The target is Topoisomerase II from Gammaproteobacteria, possibly a single domain of it: MPSLVLEISLTADEFLAVYQGRANRVLLRSRDGRKVSLPAHHLRPHLGHGGVRGTFQLDFSADGQLLSLRRLA

The starting binder is a nanobody of 120 residues: EVQLVESGGGVVQPGGSLRLSCAASGFTIDDFTMYWYRQAAGIERELIARIDFDGSTKYVDSVKGRFTISRDNSENTMYLQMNSLRAEDTGLYYCAKNPYGVDDDRPVIWGQGTLVTVSS

In silico complex, binder last:
Amino acid sequence: MPSLVLEISLTADEFLAVYQGRANRVLLRSRDGRKVSLPAHHLRPHLGHGGVRGTFQLDFSADGQLLSLRRLA
Amino acid sequence: EVQLVESGGGVVQPGGSLRLSCAASGFTIDDFTMYWYRQAAGIERELIARIDFDGSTKYVDSVKGRFTISRDNSENTMYLQMNSLRAEDTGLYYCAKNPYGVDDDRPVIWGQGTLVTVSS
Repeated sequence: MPSLVLEISLTADEFLAVYQGRANRVLLRSRDGRKVSLPAHHLRPHLGHGGVRGTFQLDFSADGQLLSLRRLA
Repeated sequence: EVQLVESGGGVVQPGGSLRLSCAASGFTIDDFTMYWYRQAAGIERELIARIDFDGSTKYVDSVKGRFTISRDNSENTMYLQMNSLRAEDTGLYYCAKNPYGVDDDRPVIWGQGTLVTVSS
């Protein structure tokens, strides 16, 4: 099953600016360098006092559907 | 199950037009970057057009101004309008999709293709 690892570090202000913006998508780059444009709502459950921070994994089905977004650390 | 089904290919004269369709099932087309590729005999598949989740489009230089990628989200279908067709446009045309959120022109799911022949 293909997956991507994301290192995310957004302050609360940065996250909210994107979340409330017209496109609602966070522009990220995976550890292996792939570009990811992720709808911000996937990250909202991970918003804490310091923003959205950590190492995350996107898991995909064989057909490329999103199965999960998980915090690794 | 995820499927992509191309249609609309055929035989056309130089200077003519065709509209290709890519009917998608098993996913919502506007959540993904979608592509048209083509393959002429003896050549690797070539990316010719893409449409992103926000409707942004990109084309290779050889088709700019002649081809238009579009989609109809209510029909879950992507289109390729091909105008001013040339013999060099002959080939098997595929639609394809990326994994969710990924934006790097490396699609993971392909249709079976529809044949376009441009001949005088």

The site includes a target strand running from Arg34 to Pro39, the nearby Arg25 and helical His42, and the stretch from Phe60 to Leu66, which is mostly loop. The binder's CDR3 makes most of the contacts, while CDR1, CDR2 and framework residue Val2 supply the rest. Numbering is sequential along each chain and follows no antibody scheme.

All structures and outcomes come from a computer prediction of each variant's interface, and none is measured. Each step makes one mutation in the reference, the best binder design so far.

## Step 1: p.Tyr100Val

What happens when valine replaces this CDR3 tyrosine?

The variant ranks far worse than the reference. Binder Tyr100 lies against target Pro39, His42 and Leu66, hydrogen-bonds to His42, and pairs its backbone with that of target Gly64. With valine, the binder cannot be placed reliably. A short, branched side chain probably cannot reach the same surface, and it has no hydrogen-bonding group.

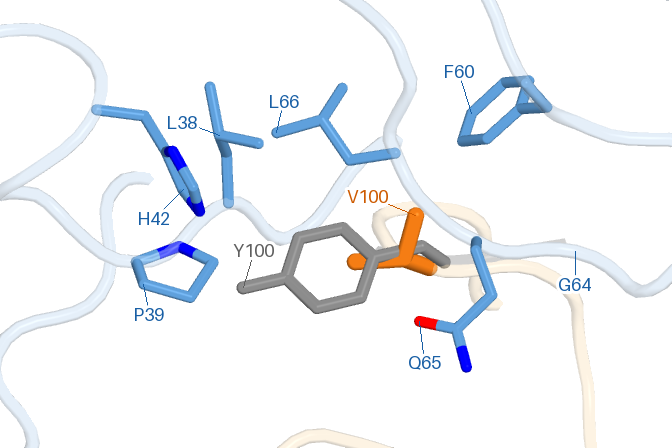
Binder p.Tyr100Val is shown with the old side chain in gray, the new in orange, and target residues including Pro39, His42 and Leu66 in blue. Each close-up shows one of several predicted models, with close polar atoms joined by dashes; the text follows the consensus of the predictions, so the two can differ.

## Step 2: p.Val108Asn

How does a polar asparagine fare later in CDR3?

It ranks about level, so the reference stands. Binder Val108 only grazes target Asp63 and Gly64, and asparagine brushes those two and Ala62. Such light contact may explain why polarity matters little here.

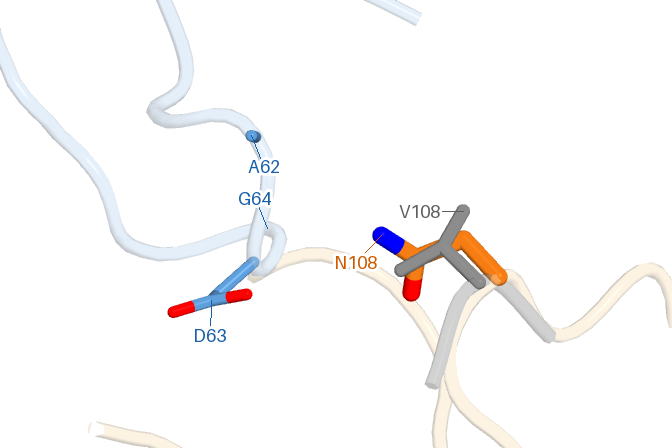
Binder p.Val108Asn appears beside target Ala62, Asp63 and Gly64.

## Step 3: p.Gly101Asn

What does an amide side chain do in place of this CDR3 glycine?

The modelled interface deteriorates sharply. Binder Gly101 forms a backbone hydrogen bond with Ser37 on the target strand, while the variant has no dependable docked position. Asparagine may disturb the local loop shape in this reference, though no contact confirms that.

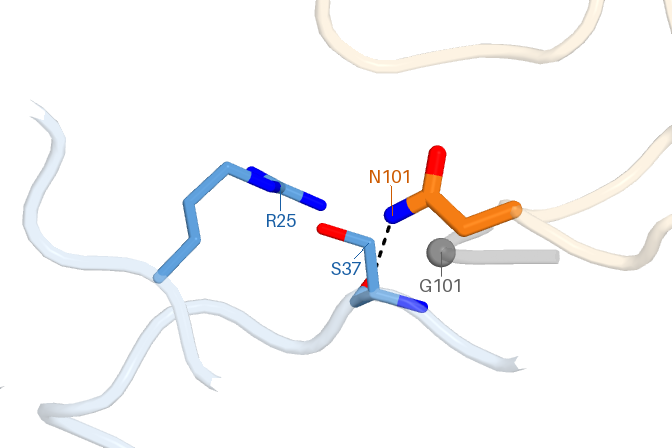
Binder p.Gly101Asn is drawn with target Arg25 and Ser37.

## Step 4: p.Gly101Val

How does nonpolar valine compare with the same glycine?

It underperforms heavily in silico. The prediction is too uncertain to show whether the bond to target Ser37 survives. Valine branches close to the backbone and may restrict the loop's shape. Since asparagine also ranks far worse, polarity alone is an unlikely explanation.

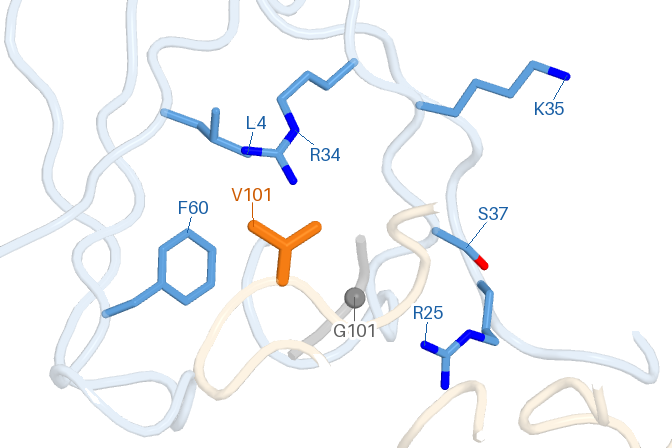
The p.Gly101Val variant is laid onto the reference pose, near target Arg25, Lys35 and Ser37.

## Step 5: p.Tyr100Phe

What follows if binder Tyr100 keeps its ring without the hydroxyl?

The design ranks far worse, and no trustworthy arrangement of the complex emerges. Phenylalanine could in principle cover target Pro39 and Leu66, but it cannot make the side-chain hydrogen bond to target His42. That suggests the hydroxyl helps hold CDR3 in place.

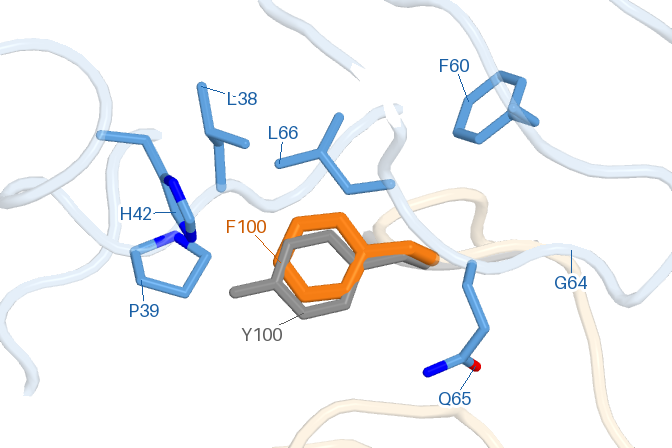
Binder p.Tyr100Phe is shown among target Pro39, His42, Phe60 and Leu66.

## Step 6: p.Val102Tyr

What is the effect of a large aromatic residue at this CDR3 position?

The variant falls far below the reference in the ranking. Binder Val102 skims target Leu4, Arg34, Lys35 and Phe60, whereas the tyrosine variant cannot be positioned with confidence. Light contact need not mean spare room, and the ring may crowd these neighbours.

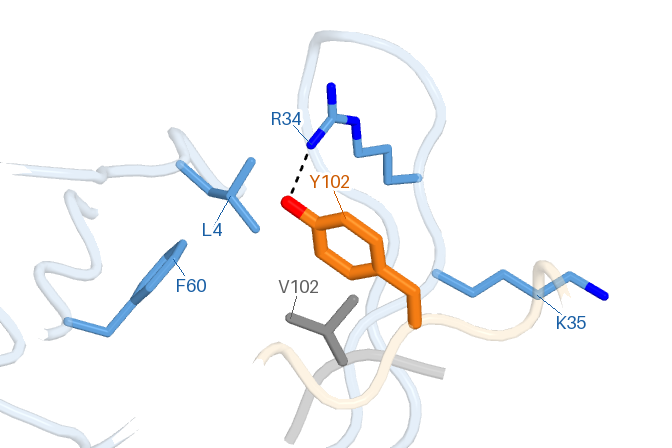
Binder p.Val102Tyr appears with target Leu4, Arg34, Lys35 and Phe60.

## Step 7: p.Pro99Phe

How does exchanging the CDR3 proline for phenylalanine turn out?

The modelled interface improves, and this variant becomes the reference. Both residues rest on target Phe60 and Gly64, and elsewhere binder Arg106 stops packing against target Arg34. An aromatic ring may suit Phe60 better, or removing proline may relax the backbone. This mutation cannot separate the two effects.

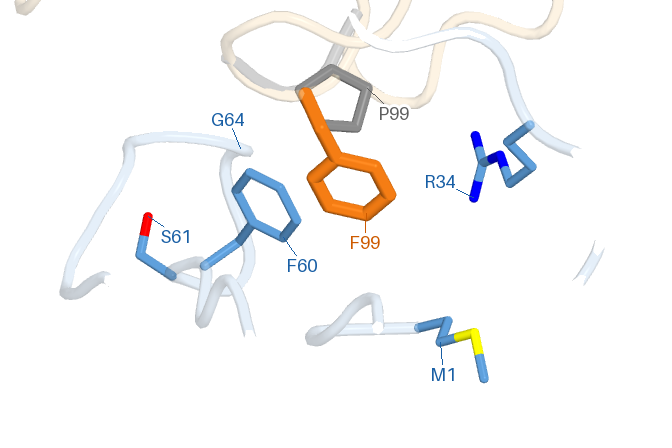
Binder p.Pro99Phe is drawn near target Arg34, Phe60 and Gly64.

## Step 8: p.Ile109Val

What comes of shortening the isoleucine at the end of CDR3 by one carbon?

The variant outperforms the reference in silico, so Val109 is carried forward with Phe99. Either side chain sits against target Asp63. The smaller one may fit more comfortably, but the contacts do not explain the gain.

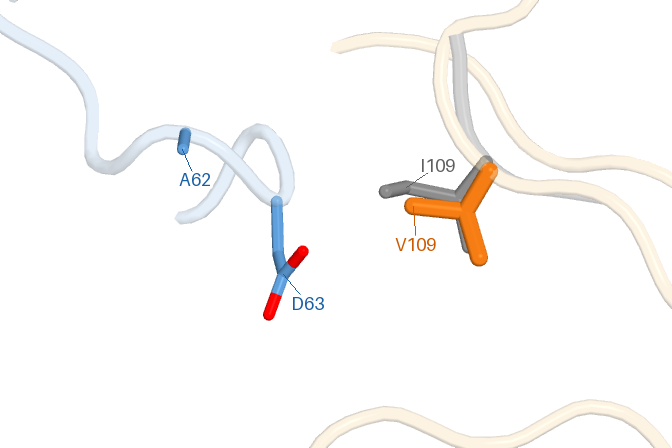
Binder p.Ile109Val is shown beside target Ala62 and Asp63.

## Step 9: p.Val109Asn

And if that valine becomes asparagine?

It ranks worse, and valine stays. Asparagine still meets target Asp63, but binder Val2 loses its contact with target Gln65. The two side chains are similar in size, so this position seems to prefer a nonpolar one, even beside a charged residue.

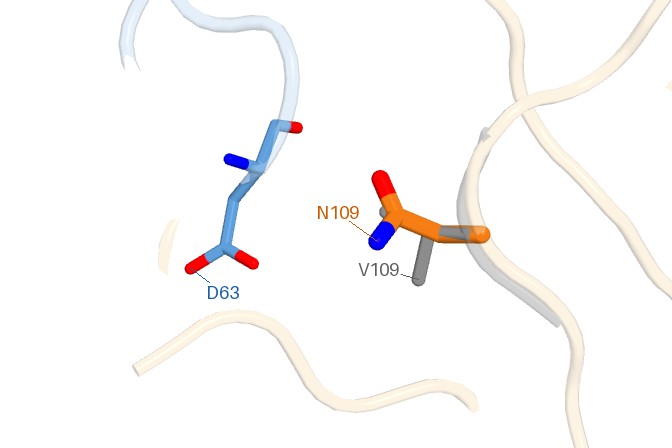
Binder p.Val109Asn appears next to target Asp63.

## Step 10: p.Thr33Val

What happens in CDR1 when threonine's hydroxyl becomes a methyl group?

The design ranks better, and Val33 joins the reference. Neither residue touches the target consistently. Elsewhere, binder Lys97 gains a hydrogen bond to target Gln65, and binder Asp103 settles against target Lys35. The benefit is probably indirect, perhaps through packing within the nanobody that positions CDR3.

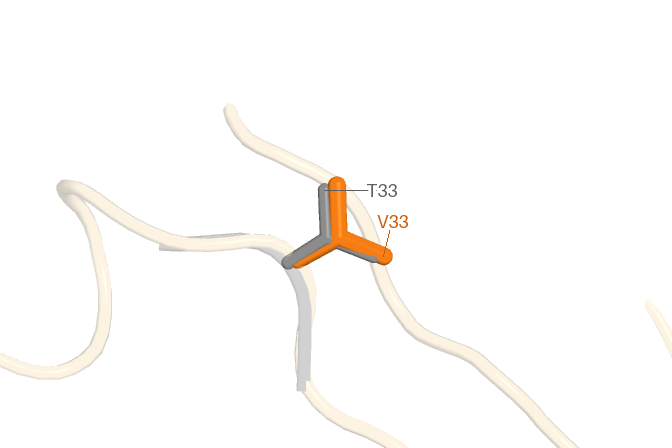
Binder p.Thr33Val is shown with no target residue close enough to draw.

## Step 11: p.Asp104Tyr

How does tyrosine perform in place of this acidic CDR3 residue?

It underperforms by a wide margin in silico. The salt bridge from binder Asp104 to target Arg34 gives way to tyrosine packing against target Leu4 and Arg34.

Other contacts shift too. Binder Asp31 pairs with target Arg25, binder Val102 presses on target Leu4 and Phe60, and binder Arg106 no longer sits near the like charge of Arg34. Meanwhile, binder Phe53 and Asp103 lose their packing on target Arg25 and Lys35, respectively. The gains apparently cannot make up for the lost charge pair and packing.

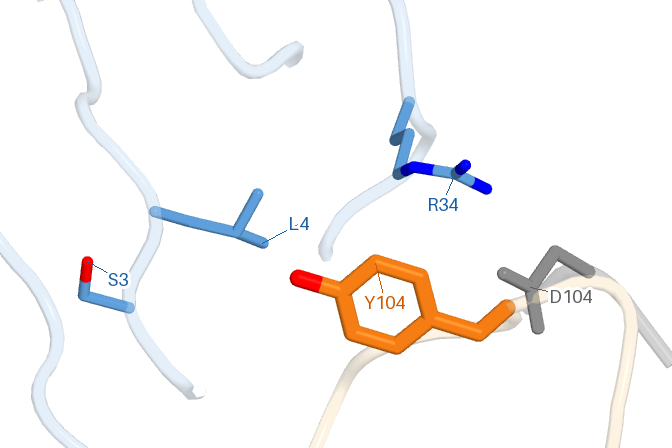
For p.Asp104Tyr, the old binder is laid onto the new pose beside target Ser3, Leu4 and Arg34.

## Step 12: p.Gly101His

What does histidine do at binder position 101 in the current reference?

The ranking is essentially unchanged, and glycine is retained. Histidine preserves the backbone pairing with target Ser37, adds a hydrogen bond to that residue's backbone, and leans on target Ser37 and Pro39. Binder Asp54 gains a salt bridge to target Arg25 as binder Phe53 leaves it, and binder Asn98 hydrogen-bonds to target Arg34.

Glycine is therefore not strictly required. Histidine's contacts may offset the cost of a side chain, but the reference has changed since asparagine and valine were tried, so the tolerance could also come from the mutations carried forward.

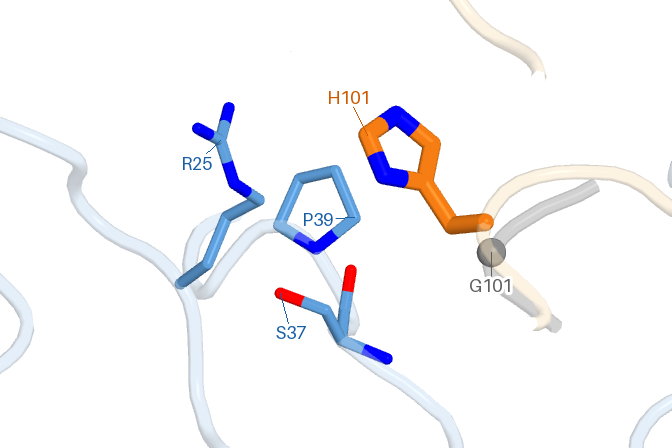
Binder p.Gly101His is drawn with target Arg25, Ser37 and Pro39.

## Step 13: p.Val102Asp

What results from a negative charge at position 102 of CDR3?

The modelled interface deteriorates. Where valine made only glancing contacts, aspartate forms a salt bridge with target Arg34, but binder Asp104 loses its own bridge to that arginine. The mutation seems merely to move a charge pair, while putting an acid near the nonpolar target residues Leu4 and Phe60.

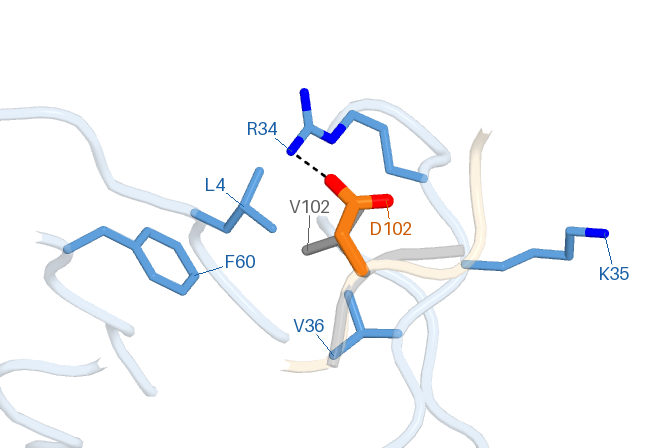
Binder p.Val102Asp appears among target Leu4, Arg34, Lys35, Val36 and Phe60.

## Step 14: p.Tyr100Gly

How does the current reference respond to glycine at position 100?

The variant ranks far worse. In this reference, binder Tyr100 touches target Leu38 and Phe60 as well as Pro39, His42 and Leu66. Without its side chain, the prediction settles on no reliable complex. The valine, phenylalanine and glycine results together point to a need for the whole tyrosine.

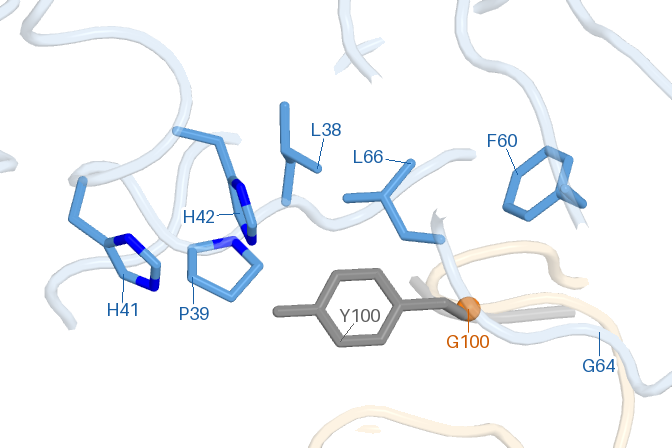
Binder p.Tyr100Gly is shown with target Leu38, Pro39, His42, Phe60 and Leu66.

## Step 15: p.Phe53Leu

What changes when leucine replaces this aromatic CDR2 residue?

The design underperforms in silico. Binder Phe53 spans target Arg25 and Ser37, whereas leucine reaches only Arg25. The hydrogen bond from binder Lys97 to target Gln65 also disappears. A broad, flat ring probably covers this strand surface better.

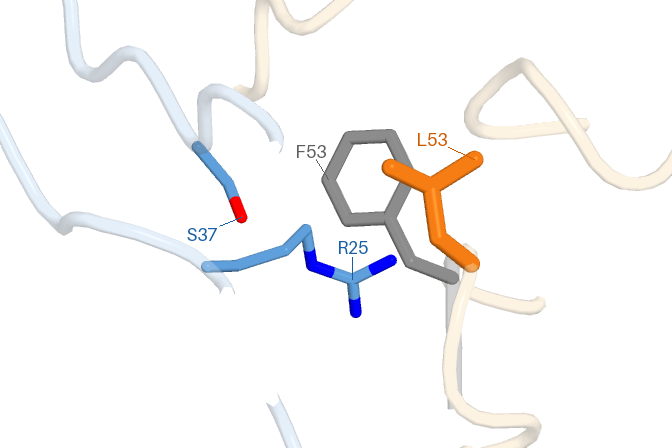
Binder p.Phe53Leu is drawn beside target Arg25 and Ser37.

## Step 16: p.Phe32Tyr

What does adding a hydroxyl to this CDR1 ring do?

The variant ranks about the same and is not adopted. Binder Phe32 rests on target Gln65, while tyrosine only brushes target Gly64, Gln65 and Leu66. Binder Lys97 again loses its bond to Gln65, which suggests that this bond alone decides little.

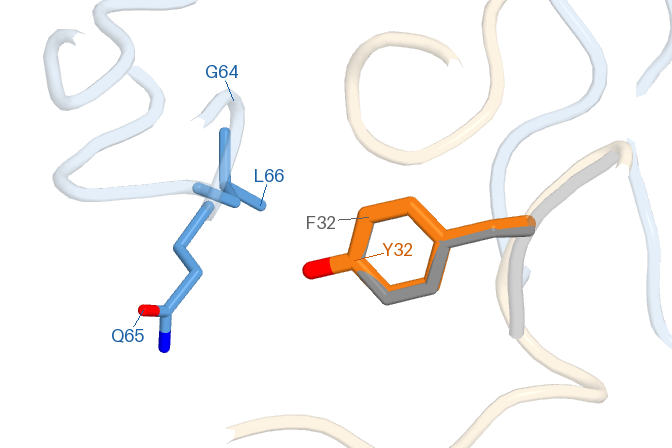
Binder p.Phe32Tyr appears near target Gly64, Gln65 and Leu66.

## Step 17: p.Gly26Ala

How does alanine fare at the start of CDR1?

It performs on a par with the reference in silico, so glycine stays. Both residues make only faint contact with target Gln65. Binder Asp103 stops packing against target Lys35, at no evident cost.

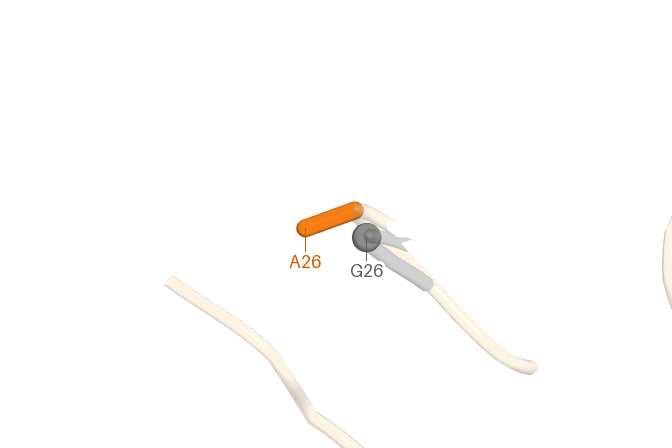
Binder p.Gly26Ala is shown without target residues, as none is near enough to draw.

## Step 18: p.Asp30Glu

What follows from lengthening this CDR1 acid by one carbon?

The ranking holds steady, and the reference is kept. Binder Asp30 scarcely reaches target Arg25, and glutamate makes no lasting contact with the target. A conservative mutation at the rim appears to matter little.

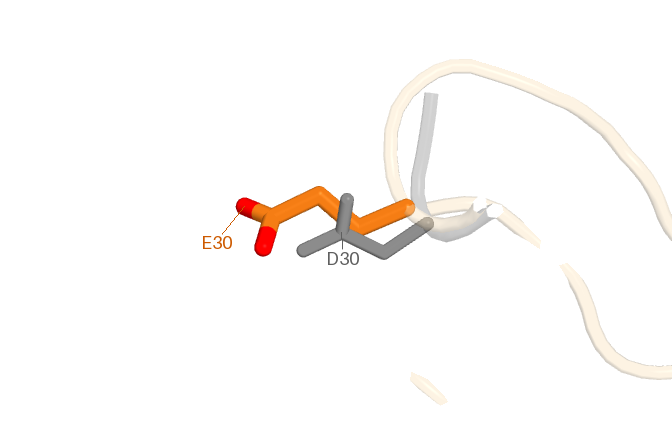
Binder p.Asp30Glu is pictured with no target residue in drawing range.

## The resulting design

The best design overall carries p.Thr33Val, p.Pro99Phe and p.Ile109Val: EVQLVESGGGVVQPGGSLRLSCAASGFTIDDFVMYWYRQAAGIERELIARIDFDGSTKYVDSVKGRFTISRDNSENTMYLQMNSLRAEDTGLYYCAKNFYGVDDDRPVVWGQGTLVTVSS

It ranks far better than the starting nanobody, and its interface is predicted with confidence.

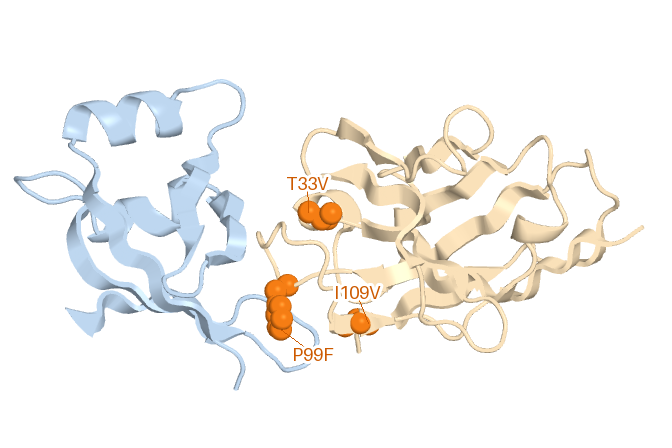
The whole final complex shows the target in pale blue and the binder in pale orange, with side chains that differ from the start as orange spheres.

The predictions favor a binder whose CDR3 carries the interface. Binder Tyr100 covers the target surface formed by Leu38, Pro39, His42, Phe60 and Leu66, with a hydrogen bond to His42. The backbones of binder residues 100, 101 and 103 pair with target Gly64, Ser37 and Lys35, respectively, and the acidic binder Asp104 meets target Arg34.

Around that core, they favor phenylalanine at binder position 99, against target Pro2, Phe60 and Gly64, and at position 53, across target Arg25 and Ser37. Small, nonpolar valine is preferred at binder positions 102 and 109, and also at 33, where it makes no steady contact with the target.

They disfavor replacing binder Tyr100, even with phenylalanine, and trading the Asp104 salt bridge for aromatic packing. Tyrosine or aspartate at binder position 102, asparagine at 109 and leucine at 53 also rank lower. At binder position 101, glycine or histidine is acceptable, while asparagine and valine rank far worse in the starting design. The mutations tried at the lightly engaged binder positions 26, 30, 32 and 108 leave predicted binding about the same.